# Reshaping a minibinder for a Variovorax WYL domain-containing protein

An arginine on a helix of the target, a WYL domain-containing protein from Variovorax, sits among the acidic and aromatic side chains of a 91-residue minibinder. The site extends along that helix and onto nearby strands and loops.

Target sequence: MDTTSPPLDERLVTFTYRGWMFLCRAERIDDLTYRPVVRCQGRSDKPEDIELPDDTDNASYGTEAEALRHAEQQAVRWVHDRTSDGQGQM

Starting binder: DLPIVRELARIARDDSALERARRTRRLMRRYGAVRVARLNLEVVRRLNPREARRDGFVVDEVRKNPDSPETAELLQRFLDAEYLEAYLAQQ

Structure prediction before any mutation:
């Protein structure tokens, strides 16, 4: 029903890991809880724009900082899943 | 193993990422890099088994390059102060 009234959180964090670029944020669910949200921007030679699926099932955290830390963990896990098994980084 | 977990909990509460990585690396050198990484994974497994199933790669990366600063930086990202403290409270 409702629209996109929520603006981009001021605490959007850029995070780079092994050449992959991510935008991480803590989305406030209510006054006391935040969920991690991660978008992959790809690599400089192959841009993408993908919102990463949750990897910890409906996780939410009591502080913005905690949610951001878990967003970065999710990005790191995603890189390793994508590059495992000899996919090469050339 | 409790002294290592206590120090990991103190490291996880440090606000400085540079200090967390430096202290993590020192702990890894003192007690064995793989040992420290596996102990953290056991703490995560005790508190959140679903998350722990996805974090095995951290131990694998530590095994590949146990002495590098990049490996300590990786491990410190996976220290969770809330899990470490809850684990200690259960002991």
């Amino acid at each position: 029903m409702d629209t996109t009234s929520p603006p981009l959180d001021e605490r959007l964090v850029t995070f780079t890991y092994r050449g992959w670029m991510f935008l991480c944020r803590a989305e406030r669910i209510d006054d006391l809880t935040y969920r991690p949200v991660v978008r992959c921007q790809g690599r400089s030679d192959k841009p993408e724009d993908i919102e990463l699926p949750d990897d910890t099932d409906n996780a939410s955290y009591g502080t913005e900082a905690e949610a951001l830390r878990h967003a970065e963990q999710q990005a790191v896990r995603w890189v390793h899943d994508r590059t495992s098994d000899g996919q090469g980084q050339m | 193993d409790l002294p290592i977990v206590r120090e990991l909990a103190r490291i996880a509460r440090d606000d400085s990422a540079l200090e967390r990585a430096r202290r993590t690396r020192r702990l890894m050198r003192r007690y064995g890099a793989v040992r420290v990484a596996r102990l953290n994974l056991e703490v995560v497994r005790r508190l959140n088994p679903r998350e722990a199933r996805r974090d095995g790669f951290v131990v694998d990366e530590v095994r590949k390059n146990p002495d590098s600063p990049e490996t300590a930086e990786l491990l410190q990202r996976f220290l969770d102060a809330e899990y470490l403290e809850a684990y200690l409270a259960q002991q």

Every structure and outcome here comes from computational prediction, and none from an assay. Each candidate is built on and compared with the reference, the best design so far. Residues belong to the binder unless marked as the target's.

## F57W and K64R

In helix 4, F57 packs against target V76, R77 and H80, while K64 has no steady contact. Predicted affinity increases, and this candidate becomes the reference.

W57 keeps the same partners, R64 lies near the like-charged target R18, and the pose shifts. The larger ring may cover the target helix better, although neither swap is tested alone.

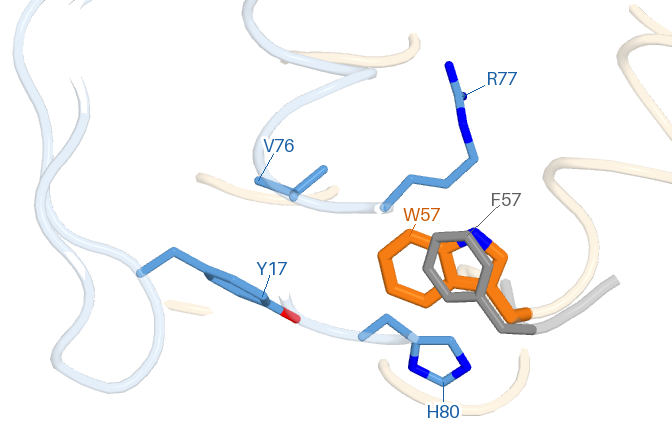
F57W beside target Y17, V76, R77 and H80, with the old side chain gray, the new one orange and target residues blue. Throughout, dashed lines are the polar contacts of just the one model drawn; the text follows the consensus of the predictions, so the two can differ.

## R50F, E61Q and E70A

R50 and E61, in helix 4, form salt bridges with target D57 and R18, respectively. E70, in helix 5, has no steady partner. Predicted affinity is severely compromised.

The candidate has no reliable pose. Removing two charge pairs may contribute, but the swaps cannot be separated.

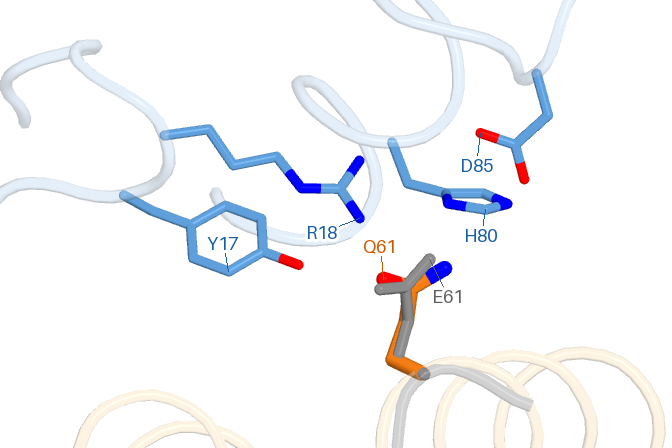
E61Q overlaid on the reference pose, with target Y17, R18, H80 and D85.

## R54L, E70L and F78Y

R54, in helix 4, rests against target T56 and R77, E70 is free, and F78, in helix 5, packs against target Q73 and V76. The binding outlook is likely very negative.

No dependable pose emerges. One possibility is that the snug site at position 78 cannot accommodate a hydroxyl.

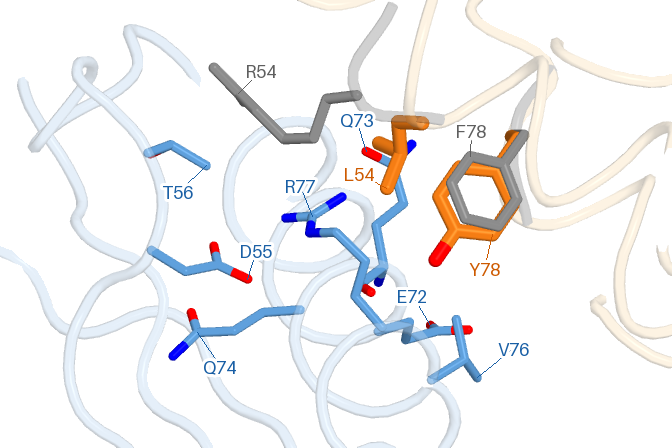
R54L and F78Y overlaid on the reference pose, with target D55, T56, E72, Q73, Q74, V76 and R77.

## A17M and R77F

A17, in helix 2, makes no steady contact. Binder R77, in helix 5, packs against target F15 and E72, forms a salt bridge with the latter, and has a backbone hydrogen bond with target Q73. The swaps appear to improve modelled binding, and both enter the reference.

The pose shifts. F77 keeps the backbone bond and packs against target F15, Y17, E72 and V76, while M17 also reaches target F15. This largely nonpolar patch probably rewards burying a ring more than pairing charges.

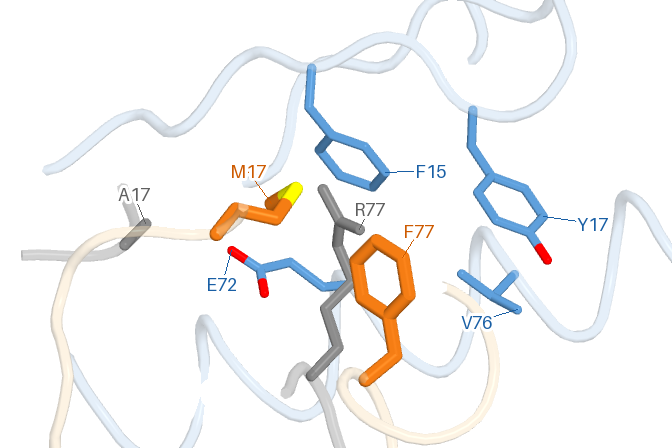
R77F and A17M with target F15, Y17, E72 and V76.

## R54L and F77S

R54 hydrogen-bonds to the backbone of target D55 and lies against target R77, while F77 covers the nonpolar patch. The target is predicted to be bound far worse than by the reference.

L54 still packs, against target D55, T56 and R77, but S77 retains only the backbone bond. The contacts of M17 with target F15 and of E73 with target Y17 also vanish. Uncovering the patch is the likelier cause.

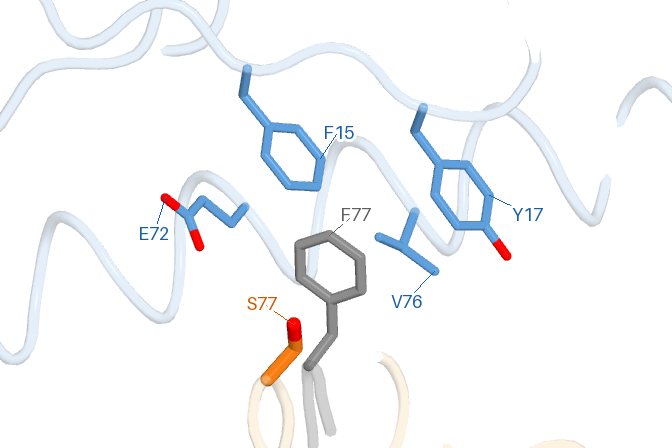
F77S with target F15, Y17, E72 and V76.

## D55Q and E70Q

Binder D55, in helix 4, forms a salt bridge with target R77, and E70 now has a backbone hydrogen bond with target R18. Together, the swaps appear to disfavor computed binding.

Q55 only grazes target Q73, and Q70 only grazes target R18. E51 picks up a salt bridge with target R77, but this seemingly does not compensate for neutralizing two acids near arginines.

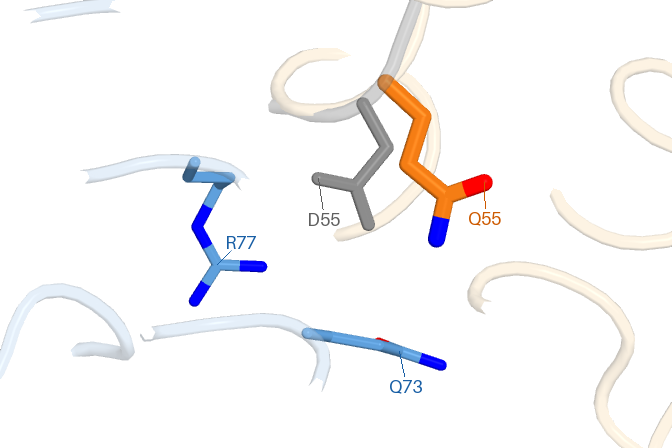
D55Q with target Q73 and R77.

## E51N and E82H

E51, in helix 4, hydrogen-bonds to target Y61 and H70. E82, in helix 6, presses against the like-charged target E66. Predicted affinity is roughly maintained, and the reference stays.

N51 has no steady contact, while H82 packs against target E66 without the repulsion. A loss and a gain may cancel, or both may be minor.

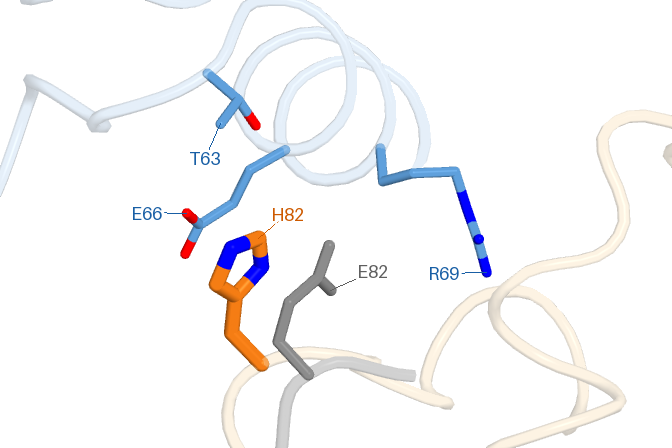
E82H with target T63, E66 and R69.

## R54E and F78L

R54 touches the backbone of target D55 and the side chain of target R77, while F78 sits on target Q73 and V76. Predicted affinity is heavily compromised.

The pose becomes uncertain. Glutamate could be repelled by the target's acidic loop, and leucine lacks phenylalanine's broad face. Either could explain the result.

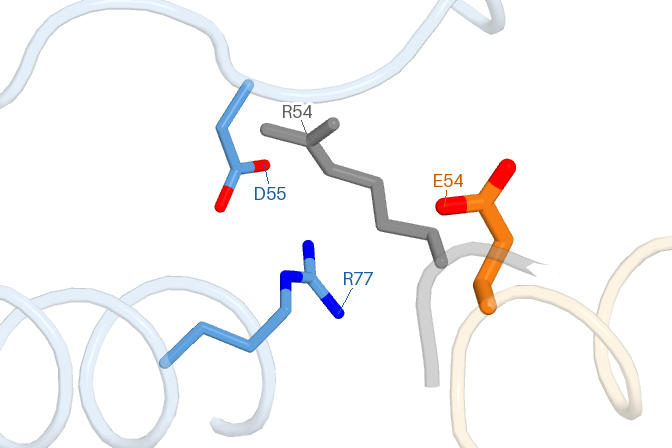
R54E with target D55 and R77.

## R50H and F77Y

R50 pairs with target D57, and F77 occupies the patch around target F15. The binding outlook is likely negative.

H50 touches target D57 without a salt bridge. Y77 keeps the old ring's contacts, but M17 loses target F15. The missing charge or the added hydroxyl may be responsible.

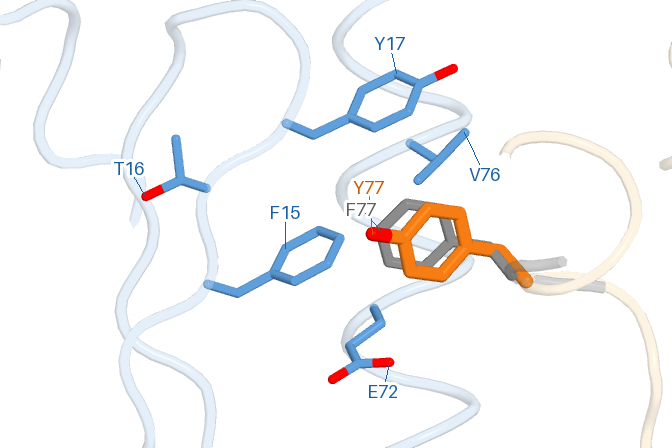
F77Y with target F15, T16, Y17, E72 and V76.

## W57Q and F77Q

W57 lies against target R77 and H80, and F77 against target F15, Y17, E72 and V76. The swaps appear to impair modelled binding greatly.

No convincing pose remains. Flexible, polar glutamines are probably poor substitutes for two large packing surfaces.

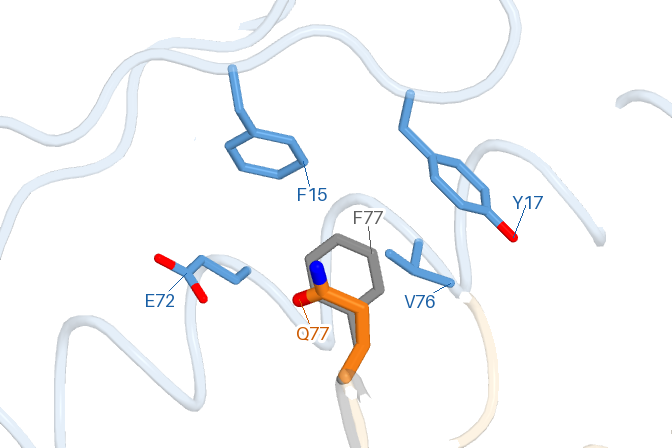
F77Q overlaid on the reference pose, with target F15, Y17, E72 and V76.

## R50A and F78L

R50 supplies the salt bridge to target D57, and F78 packs on target Q73 and V76. The target is expected to be bound much less well than by the reference.

Again the binder cannot be placed reliably. F78L has now accompanied two large losses with different partners, which casts suspicion on it without isolating it.

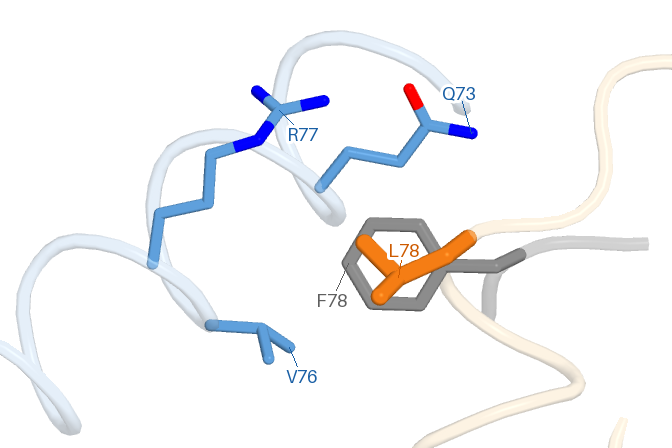
F78L with target Q73, V76 and R77.

## F78M and E82D

F78 rests on target Q73 and V76, while E82 adjoins target E66. Together, the swaps appear to disfavor computed binding strongly.

M78 merely brushes target Q73, V76 and R77, and D82 preserves the charge repulsion. M17, F77 and D80 each lose a contact, suggesting that the F78 ring helps seat the surrounding interface.

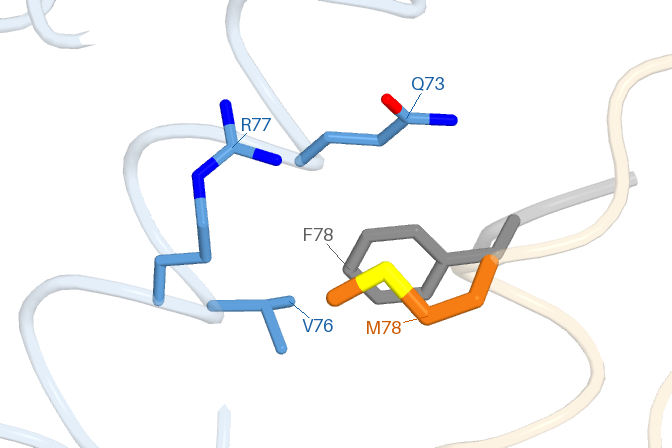
F78M with target Q73, V76 and R77.

## E51S and F77Y

E51 bonds to target Y61 and H70, and F77 fills the nonpolar patch. Predicted affinity decreases.

S51 makes no steady contact, Y77 no longer packs on target E72, and M17 and E73 lose their aromatic partners. Both tyrosine candidates separate M17 from target F15, so the hydroxyl may disturb this corner.

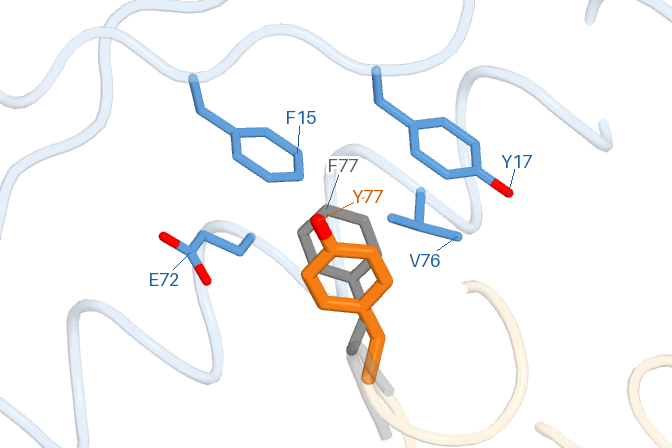
F77Y with target F15, Y17, E72 and V76.

## E51Q and E73W

E51 reaches target Y61 and H70, while E73, in helix 5, packs against target Y17. Predicted affinity is essentially unaltered, and neither swap is kept.

Q51 only skims target H70 and Q73, and W73 takes over the contact with target Y17. E61 regains its salt bridge to target R18, while R50 loses its own and F77 leaves target Y17. These exchanges may balance out.

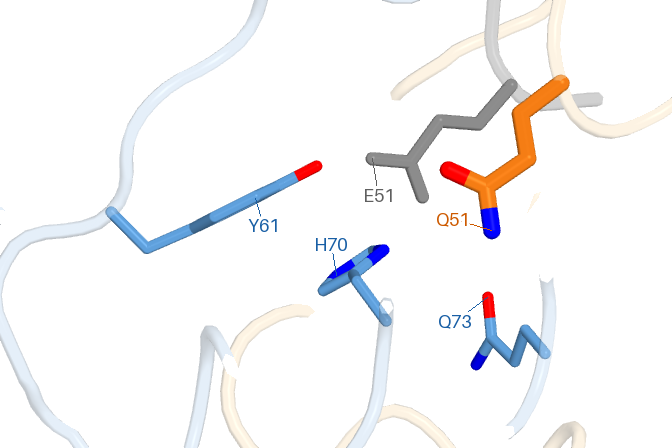
E51Q with target Y61, H70 and Q73.

## N48H, D80M and E82Q

N48, in a loop, has no steady contact. D80, in the loop before helix 6, hydrogen-bonds to target Q73, and E82 abuts target E66. The binding outlook is likely positive, and all three swaps join the reference.

H48 remains free, M80 packs against target E66, R69 and H70, and Q82 touches target E66 without repulsion. Y83 gains a hydrogen bond to target H70. Added packing and less negative charge plausibly help, though no single swap can be credited.

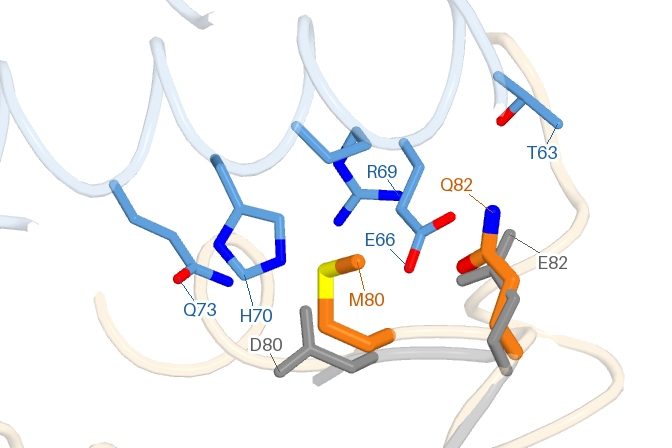
D80M and E82Q with target T63, E66, R69, H70 and Q73.

## E61N and L74Y

E61 now only grazes target H80, and L74, in helix 5, lightly contacts target Y17, R18, V76 and H80. The swaps appear to impair modelled binding, so the reference stands.

N61 remains marginal. Y74 packs against target Y17 while E73 loses that contact, perhaps through crowding, but the contacts do not clearly explain the decline.

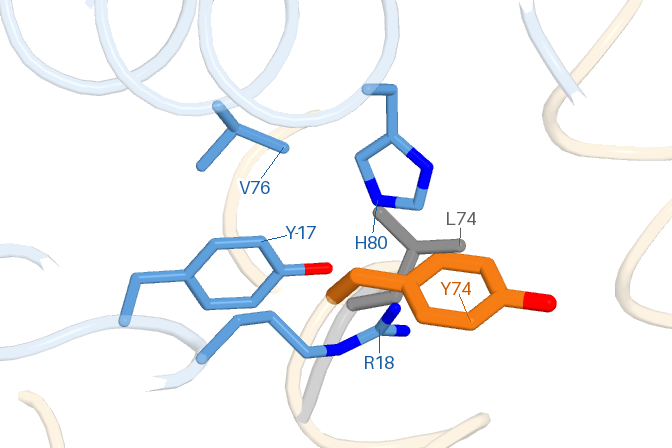
L74Y with target Y17, R18, V76 and H80.

## What the predictions favor

The best design carries A17M, N48H, F57W, K64R, R77F, D80M and E82Q. It is predicted to bind far better than the start, with a confidently modelled interface.

Final binder: DLPIVRELARIARDDSMLERARRTRRLMRRYGAVRVARLNLEVVRRLHPREARRDGWVVDEVRRNPDSPETAELLQFFLMAQYLEAYLAQQ

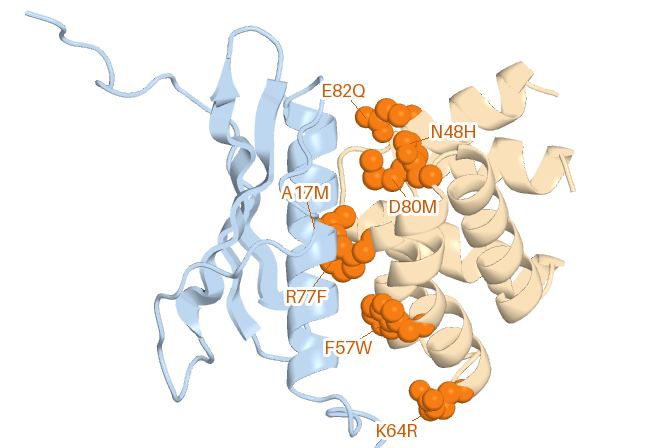
The final complex, with the target pale blue, the binder pale orange and side chains that differ from the start as orange spheres.

The predictions favor an aromatic core: F77 on target F15, Y17, E72 and V76, F78 on target Q73 and V76, and W57 against target R77 and H80. Methionines at positions 17 and 80 extend the packing, and uncharged Q82 suits the neighborhood of target E66.

Around this core, the favored design keeps R50 paired with target D57, D55 paired with target R77, and R54 lying along that same arginine. Positions 51 and 73 seem more tolerant.

Every candidate that replaces F77 or F78 is predicted to bind worse, although each also carries another swap. The changes to avoid are therefore small or polar side chains at 77, aliphatic ones at 78, and even tyrosine at either.